# Design review: a nanobody against a VapC family toxin

The target is a VapC family toxin from a type II toxin-antitoxin system in Pseudomonadota.

Target sequence: MERFVLDASVALSWLFRDEETPASMAIHAMTDDHRVVVPPHWFAEMANGIRQGERRERCAPGDAPAFLSLLGLLDYELSGLAPFDQFAVLLPLAREHDLTVYDAAYLHCAISQGLPLATFDQQLATAARACNVTIIGDSA

Starting nanobody: EVQLVESGGGLVQTGDSLRLSCAASGSTDDINNYAWFRQAPGKQRELVARVNQQGATKYADFAKVRFTISRDTAKQTVYLQMSSLRPEDTAVYYCAVSDWTGRYWGQGTQVTVSS

Folding the sequences together gives this model.
Amino acid sequence: MERFVLDASVALSWLFRDEETPASMAIHAMTDDHRVVVPPHWFAEMANGIRQGERRERCAPGDAPAFLSLLGLLDYELSGLAPFDQFAVLLPLAREHDLTVYDAAYLHCAISQGLPLATFDQQLATAARACNVTIIGDSA
Amino acid sequence: EVQLVESGGGLVQTGDSLRLSCAASGSTDDINNYAWFRQAPGKQRELVARVNQQGATKYADFAKVRFTISRDTAKQTVYLQMSSLRPEDTAVYYCAVSDWTGRYWGQGTQVTVSS
């Protein structure tokens, strides 16, 4: 079964019409028959992204329920670390590549499972390429 | 941790209907997706339909009109109602369920549609 690591920023691009691109839509189509691998904090990151979109009026009041229904159709696999491995594994990885710990969690998921990573974050994509992780959504 | 038992396959004629059933048992509390896949001879396995815990569905294009996925939450069972069957629907049909850690597959049930 095909799987890929899904960065929250890519999924949030499906809510915010001004972030829709051919790459964004292509990744959305991939979720029809791929499992999406996410770190456990992904859901909090998604909830925060939706809430920030509302506060900044980037989406209408009815858009969040429809988007949550869309997210419910995705086929998820969680890939996380034991609590103290967040410090022992993610913090050094984040330092090495000048990432947030949250972005390092995506990179770690991809490295540890040998999976491609879908992200629009340039810094995360650069780090992923340095680790021989295939990037989905890269225009280059 | 999850066991799946499929039933309802068989030999039918073009135009017939069939209902496939898949009963899940074991550690079913965390299942978040139920799906049917099919694999025709010499072809790759392909999605037919998915349904989540809230009842939202997704269908492959070939299935949108003729097939209906549904579930009985009390029985932990998912169904695939197939109508207007055609010879190209001949395949082994697999039930699949997903939780947070992986996907579990049934053994498959053969559907053969004669012309």

The site combines helix residues around target Asp32 and Leu73, strand residues Arg35 and Tyr76 to Leu78, and the loop residues Met1 and Asp75. Numbering is sequential along each chain, with no antibody scheme applied. All structures and binding effects here are computed by a model, and none is measured.

Each round makes swaps in the incumbent, the best design so far. Swapped positions are always the binder's.

## Round 1: N52T + S98L

Asn52 in CDR2 hydrogen-bonds to the backbone of target Gly72, while Ser98 in CDR3 only grazes target Arg35 and Asp75. In this model, the pair appears to leave the binder worse at binding. The variant cannot be placed reliably. Threonine may be too short for the bond, or leucine ill-suited to charged neighbors.

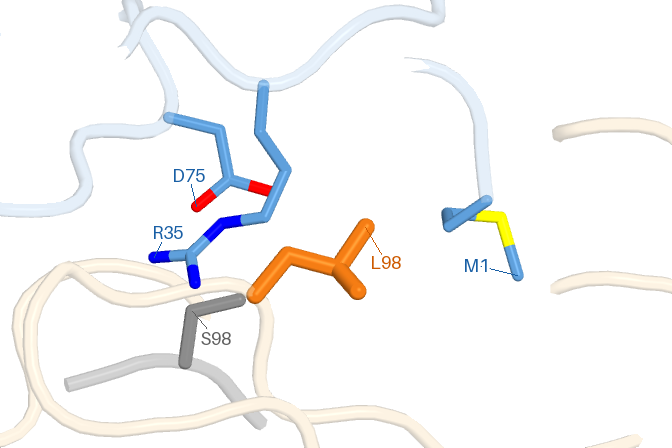
S98L overlaid on the earlier pose near Met1, Arg35 and Asp75, with the old side chain gray, the new one orange and target residues blue. Each close-up shows one of several predicted models, with close polar atoms joined by dashes; the discussion ignores those that don't recur across predictions.

## Round 2: N33S + T101D

Asn33 in CDR1 lightly touches target Leu74 and Asp75, and Thr101 in CDR3 brushes target Arg35 and Glu77. Predicted binding, given these swaps, drops. No dependable pose emerges, and such faint starting contacts do not explain the loss.

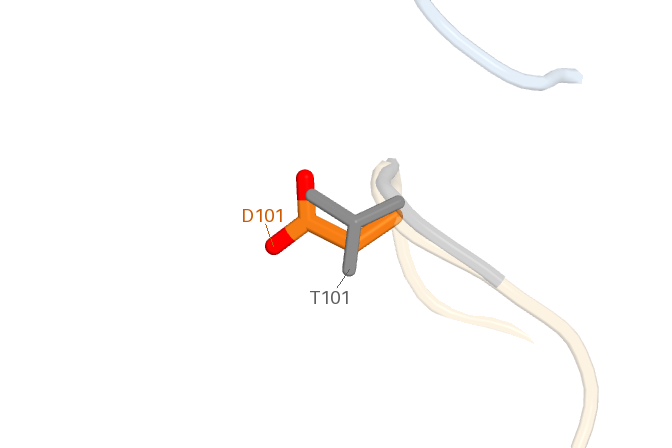
T101D, with no target residue close enough to draw.

## Round 3: R50K + G102R

Arg50 in CDR2 hydrogen-bonds to the backbone of target Leu73, and the backbone of Gly102 in CDR3 bonds to target Arg35. The predicted affinity conferred by the pair exceeds the incumbent's, and both swaps carry forward.

Both bonds persist, and Lys50 also rests against Leu73. Binder Leu47 now meets target Asp32, while binder Arg103 gains contact with target Met1 and escapes its like-charge proximity to Arg35. The slimmer lysine may allow closer seating, though neither swap is isolated.

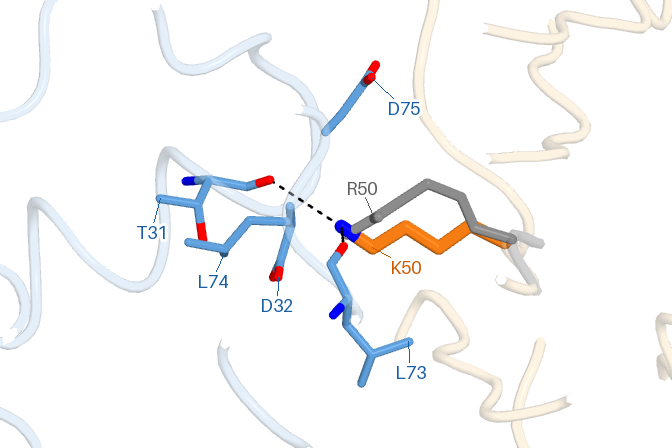
R50K beside target Thr31, Asp32, Leu73, Leu74 and Asp75.

## Round 4: D99N + W100Y

In CDR3, the backbone of Asp99 bonds to target Arg35. Trp100 lies against target Phe43, Tyr76 and Leu78 and pairs its backbone with that of Leu78. The model suggests that these swaps leave the binder better at binding, so both are kept.

The backbone bonds survive, and Tyr100 holds Tyr76 and Leu78 but gives up Phe43. The contacts do not explain the gain. Removing a negative charge beside an acidic surface may help.

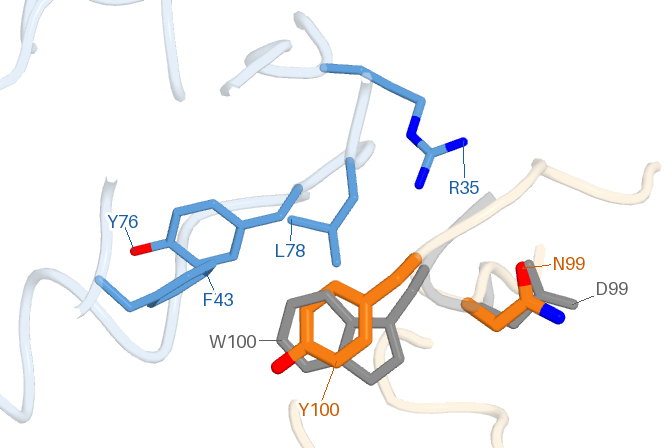
W100Y and D99N with target Arg35, Phe43, Tyr76 and Leu78.

## Round 5: K50R + Y100F

Lys50 now bonds to the backbones of target Thr31, Asp32 and Leu73, and Tyr100 covers target Tyr76 and Leu78. Modelled binding with these swaps falls sharply, and the binder's position becomes uncertain. Both changes look conservative, but a broader charged group or a missing hydroxyl could disturb the fit.

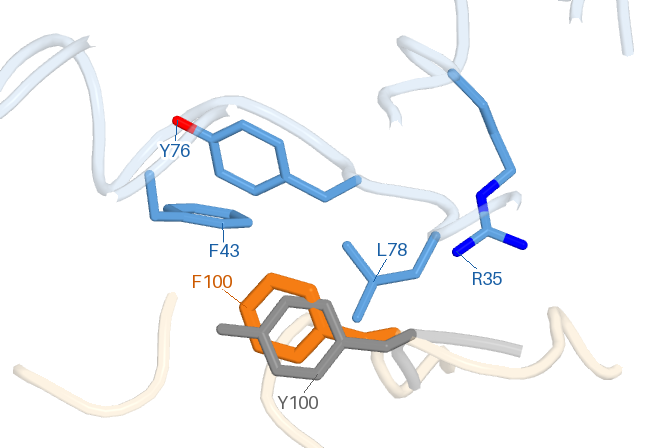
Y100F overlaid on the earlier pose near target Arg35, Phe43, Tyr76 and Leu78.

## Round 6: N52D + Y100F

Asn52 touches target Gly72 and bonds to its backbone, while Tyr100 sits on target Tyr76 and Leu78. The pair's predicted affinity trails the incumbent's.

Phe100 keeps those contacts and adds Phe43, and binder Asn33 gains a bond to the Leu73 backbone. Asp52 touches Gly72 and Leu73 but loses its hydrogen bond, plausibly because aspartate cannot donate one to a carbonyl. Since Phe100 permits a pose here, K50R is the likelier source of the larger loss in round 5.

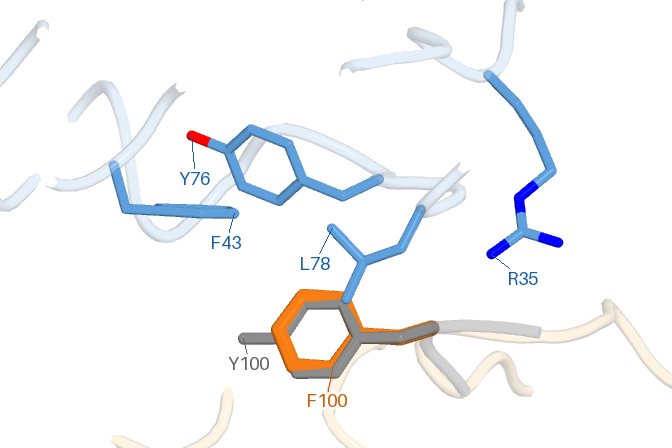
Y100F with target Arg35, Phe43, Tyr76 and Leu78.

## Round 7: A56P + S98I

Ala56 in CDR2 rests on target Leu73, and Ser98 by now hydrogen-bonds to target Asp75. In this model, the swaps appear to leave the binder far worse at binding, with no trustworthy placement. Isoleucine cannot replace the serine's bond, and proline may distort CDR2.

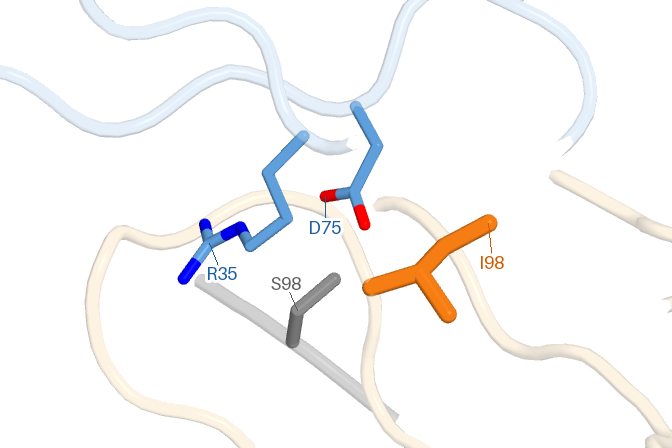
S98I overlaid on the earlier pose near target Arg35 and Asp75.

## Round 8: N33K + A56S

Asn33 sits against target Asp75, and Ala56 against target Leu73. Computed binding, given this pair, drops steeply, and the pose is unresolved. Lysine complements Asp75 in charge but may be too long, while serine puts a polar group against a leucine.

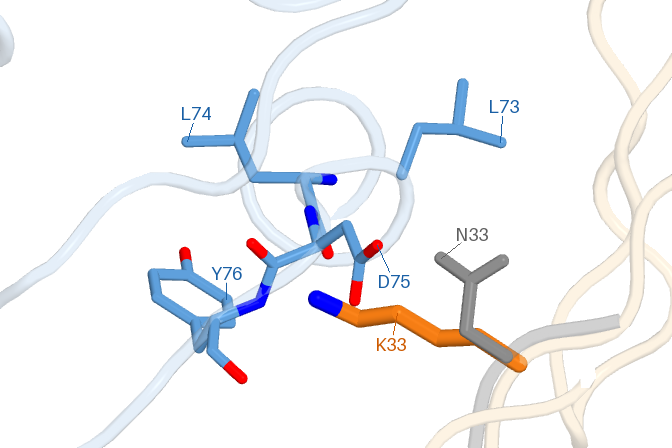
N33K overlaid on the earlier pose near target Leu73, Leu74, Asp75 and Tyr76.

## Round 9: K50R + A56L

Lys50 and Ala56 both touch target Leu73, with the lysine also bonding to the target backbone. The affinity predicted for the variant falls far short of the incumbent's.

Arg50 retains the bonds to Thr31, Asp32 and Leu73, and Leu56 still touches Leu73. However, position 50 stops packing against that leucine, and binder Leu47 loses Asp32. This undoes part of what round 3 gained, suggesting that bulkier side chains prevent close seating.

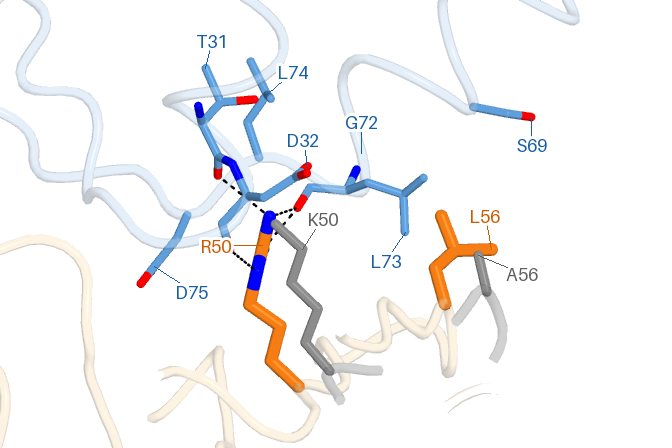
K50R and A56L with target Thr31, Asp32, Ser69 and Gly72 to Asp75.

## Round 10: K58N + R102Y

Lys58 in CDR2 forms a salt bridge with target Asp32, while Arg102 here only skims target Arg35. The model indicates that the swaps leave the binder worse at binding.

Asn58 hydrogen-bonds to Asp32 and touches Leu73, and Tyr102 remains marginal. Trading a salt bridge for a neutral bond is the likeliest cost.

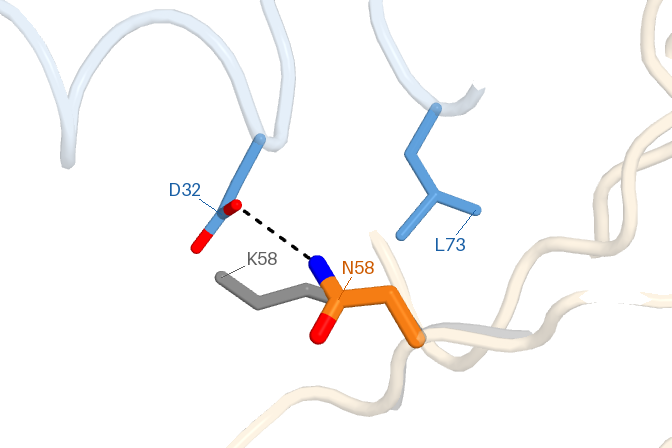
K58N with target Asp32 and Leu73.

## Round 11: R102Y + R103I

Arg102 makes slight contact with target Arg35, and its CDR3 neighbor Arg103 forms a salt bridge with target Asp75. Predicted binding with these swaps drops heavily, and no reliable complex results. Tyr102 allowed a pose in round 10, so suspicion falls on the lost charge at 103.

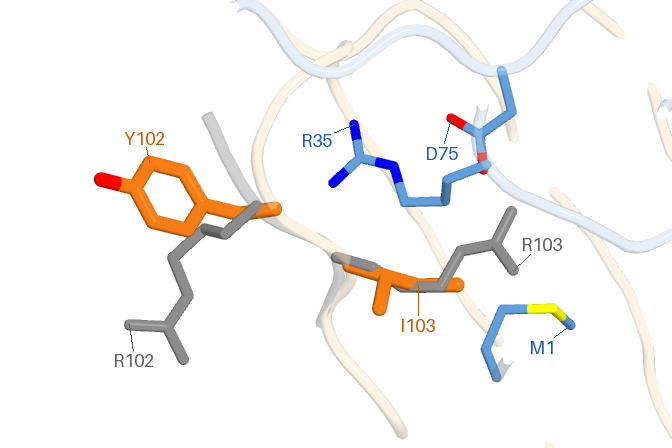
R103I and R102Y overlaid on the earlier pose near target Met1, Arg35 and Asp75.

## Round 12: N33D + R103F

Both old residues face target Asp75, Asn33 by simple contact and Arg103 through its salt bridge. The modelled affinity trails the incumbent's by a wide margin, and the binder has no settled position. Removing a positive partner while adding a negative neighbor probably makes Asp75 hard to accommodate.

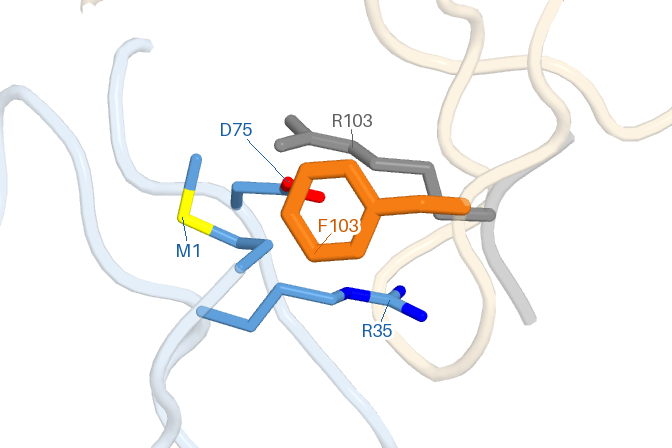
R103F overlaid on the earlier pose near target Met1, Arg35 and Asp75.

## Round 13: T101V + R103K

Thr101 brushes target Arg35 and Glu77, and Arg103 pairs with target Asp75. In this model, the swaps appear to leave the binder better at binding, and both join the incumbent.

Lys103 preserves the salt bridge and also lies against Met1 and Arg35, while Val101 stays peripheral. The contacts point toward a snugger lysine, although valine may contribute by shaping the loop.

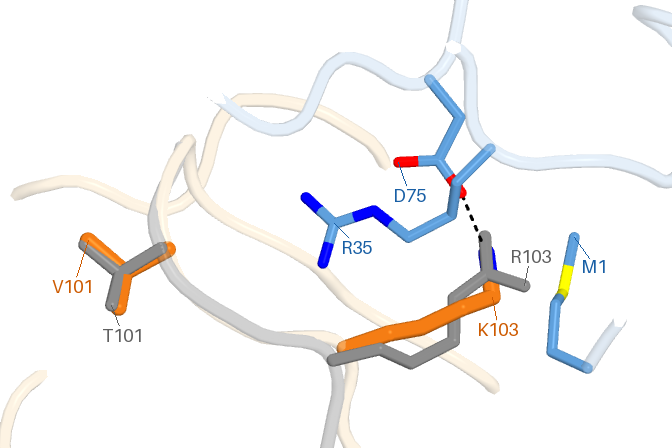
R103K and T101V with target Met1, Arg35 and Asp75.

## Round 14: N33K + K50R

Asn33 touches target Asp75, and Lys50 lies against target Leu73 and bonds to its backbone. Expected binding, given the pair, plunges, with no credible pose. Each swap has appeared in an earlier large loss, and crowding could account for either.

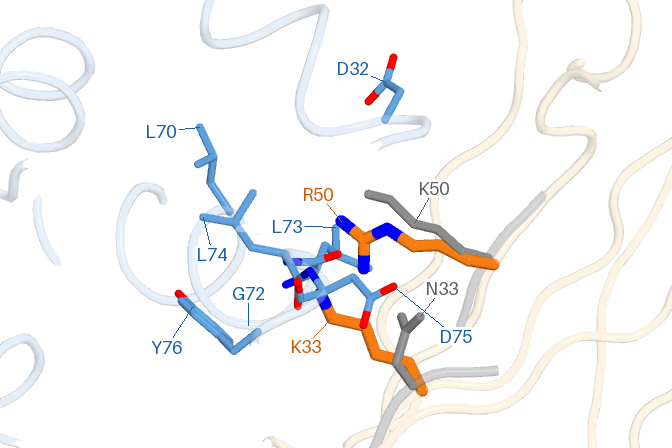
K50R and N33K overlaid on the earlier pose near target Asp32, Leu70 and Gly72 to Tyr76.

## Round 15: S98N + K103A

Ser98 hydrogen-bonds to target Asp75, and Lys103 forms a salt bridge with the same residue. The predicted affinity lies far below the incumbent's, and the model cannot place the binder with confidence. Alanine removes the bridge, and asparagine may not reproduce the serine's geometry.

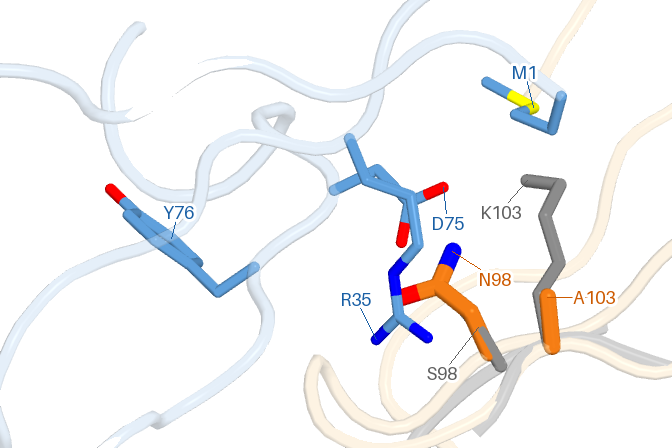
K103A and S98N overlaid on the earlier pose near target Met1, Arg35, Asp75 and Tyr76.

## Round 16: K50R + R102Y

Lys50 engages target Leu73, and the Arg102 backbone bonds to target Arg35. In the model, these swaps leave the binder much worse at binding, its pose undetermined. Arg50 is again suspect: it supported a pose in the starting design, but every variant restoring it has fared far worse.

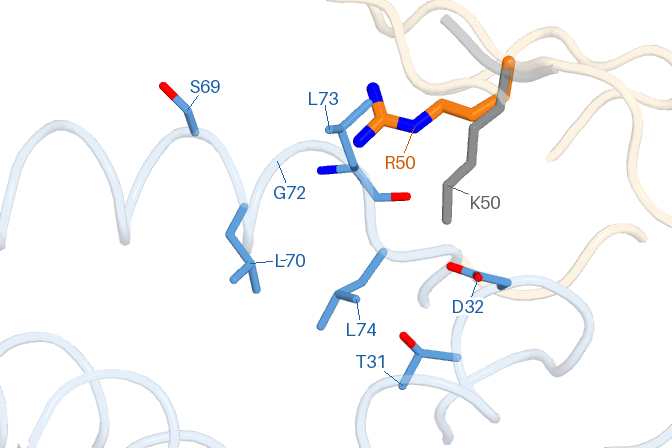
K50R overlaid on the earlier pose near target Thr31, Asp32, Ser69, Leu70 and Gly72 to Leu74.

## Round 17: N52M + Y100M

Asn52 bonds to the backbone of target Gly72, and Tyr100 lies on target Tyr76 and Leu78. Computed binding with the methionines drops sharply, and no convincing pose remains. Losing the amide, the flat aromatic ring or both could be responsible.

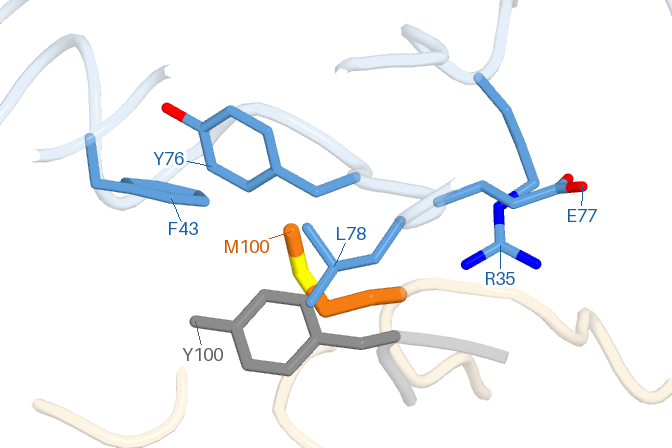
Y100M overlaid on the earlier pose near target Arg35, Phe43, Tyr76, Glu77 and Leu78.

## The final design

The best design comes from round 13 and carries R50K + D99N + W100Y + T101V + G102R + R103K. It is predicted to bind far better than the start, with moderate confidence in the interface.

Final sequence: EVQLVESGGGLVQTGDSLRLSCAASGSTDDINNYAWFRQAPGKQRELVAKVNQQGATKYADFAKVRFTISRDTAKQTVYLQMSSLRPEDTAVYYCAVSNYVRKYWGQGTQVTVSS

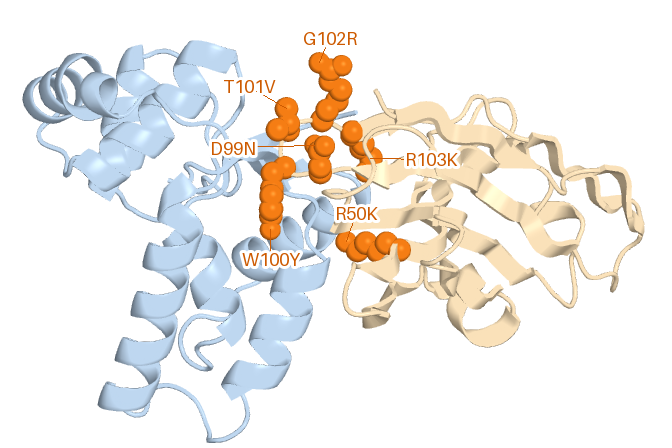
The final complex, with the target pale blue, the binder pale orange and the side chains that differ from the start as orange spheres.

## What this target wants

Every round changes a pair of positions, so individual preferences are inferred. The predictions favor positive partners for the target's aspartates: binder Lys58 for Asp32 and Lys103 for Asp75, the latter flanked by small, polar Ser98 and Asn33. Around target Gly72 and Leu73, they favor lysine at 50, a hydrogen-bond donor such as asparagine at 52, and alanine at 56.

Along the target's strands, they favor an aromatic at 100, with tyrosine in the best design, covering Tyr76 and Leu78 and pairing with the Leu78 backbone. Binder positions 99 and 102 hold target Arg35 through their backbones, so their side-chain needs are less clear. Framework Phe37, Leu47 and Trp105, never varied, touch target Asp33, Asp32 and Met1 respectively.

The predictions disfavor neutralizing 58 or 103, restoring arginine at 50, enlarging 56 or 98, placing charge at 33, and removing the amide at 52.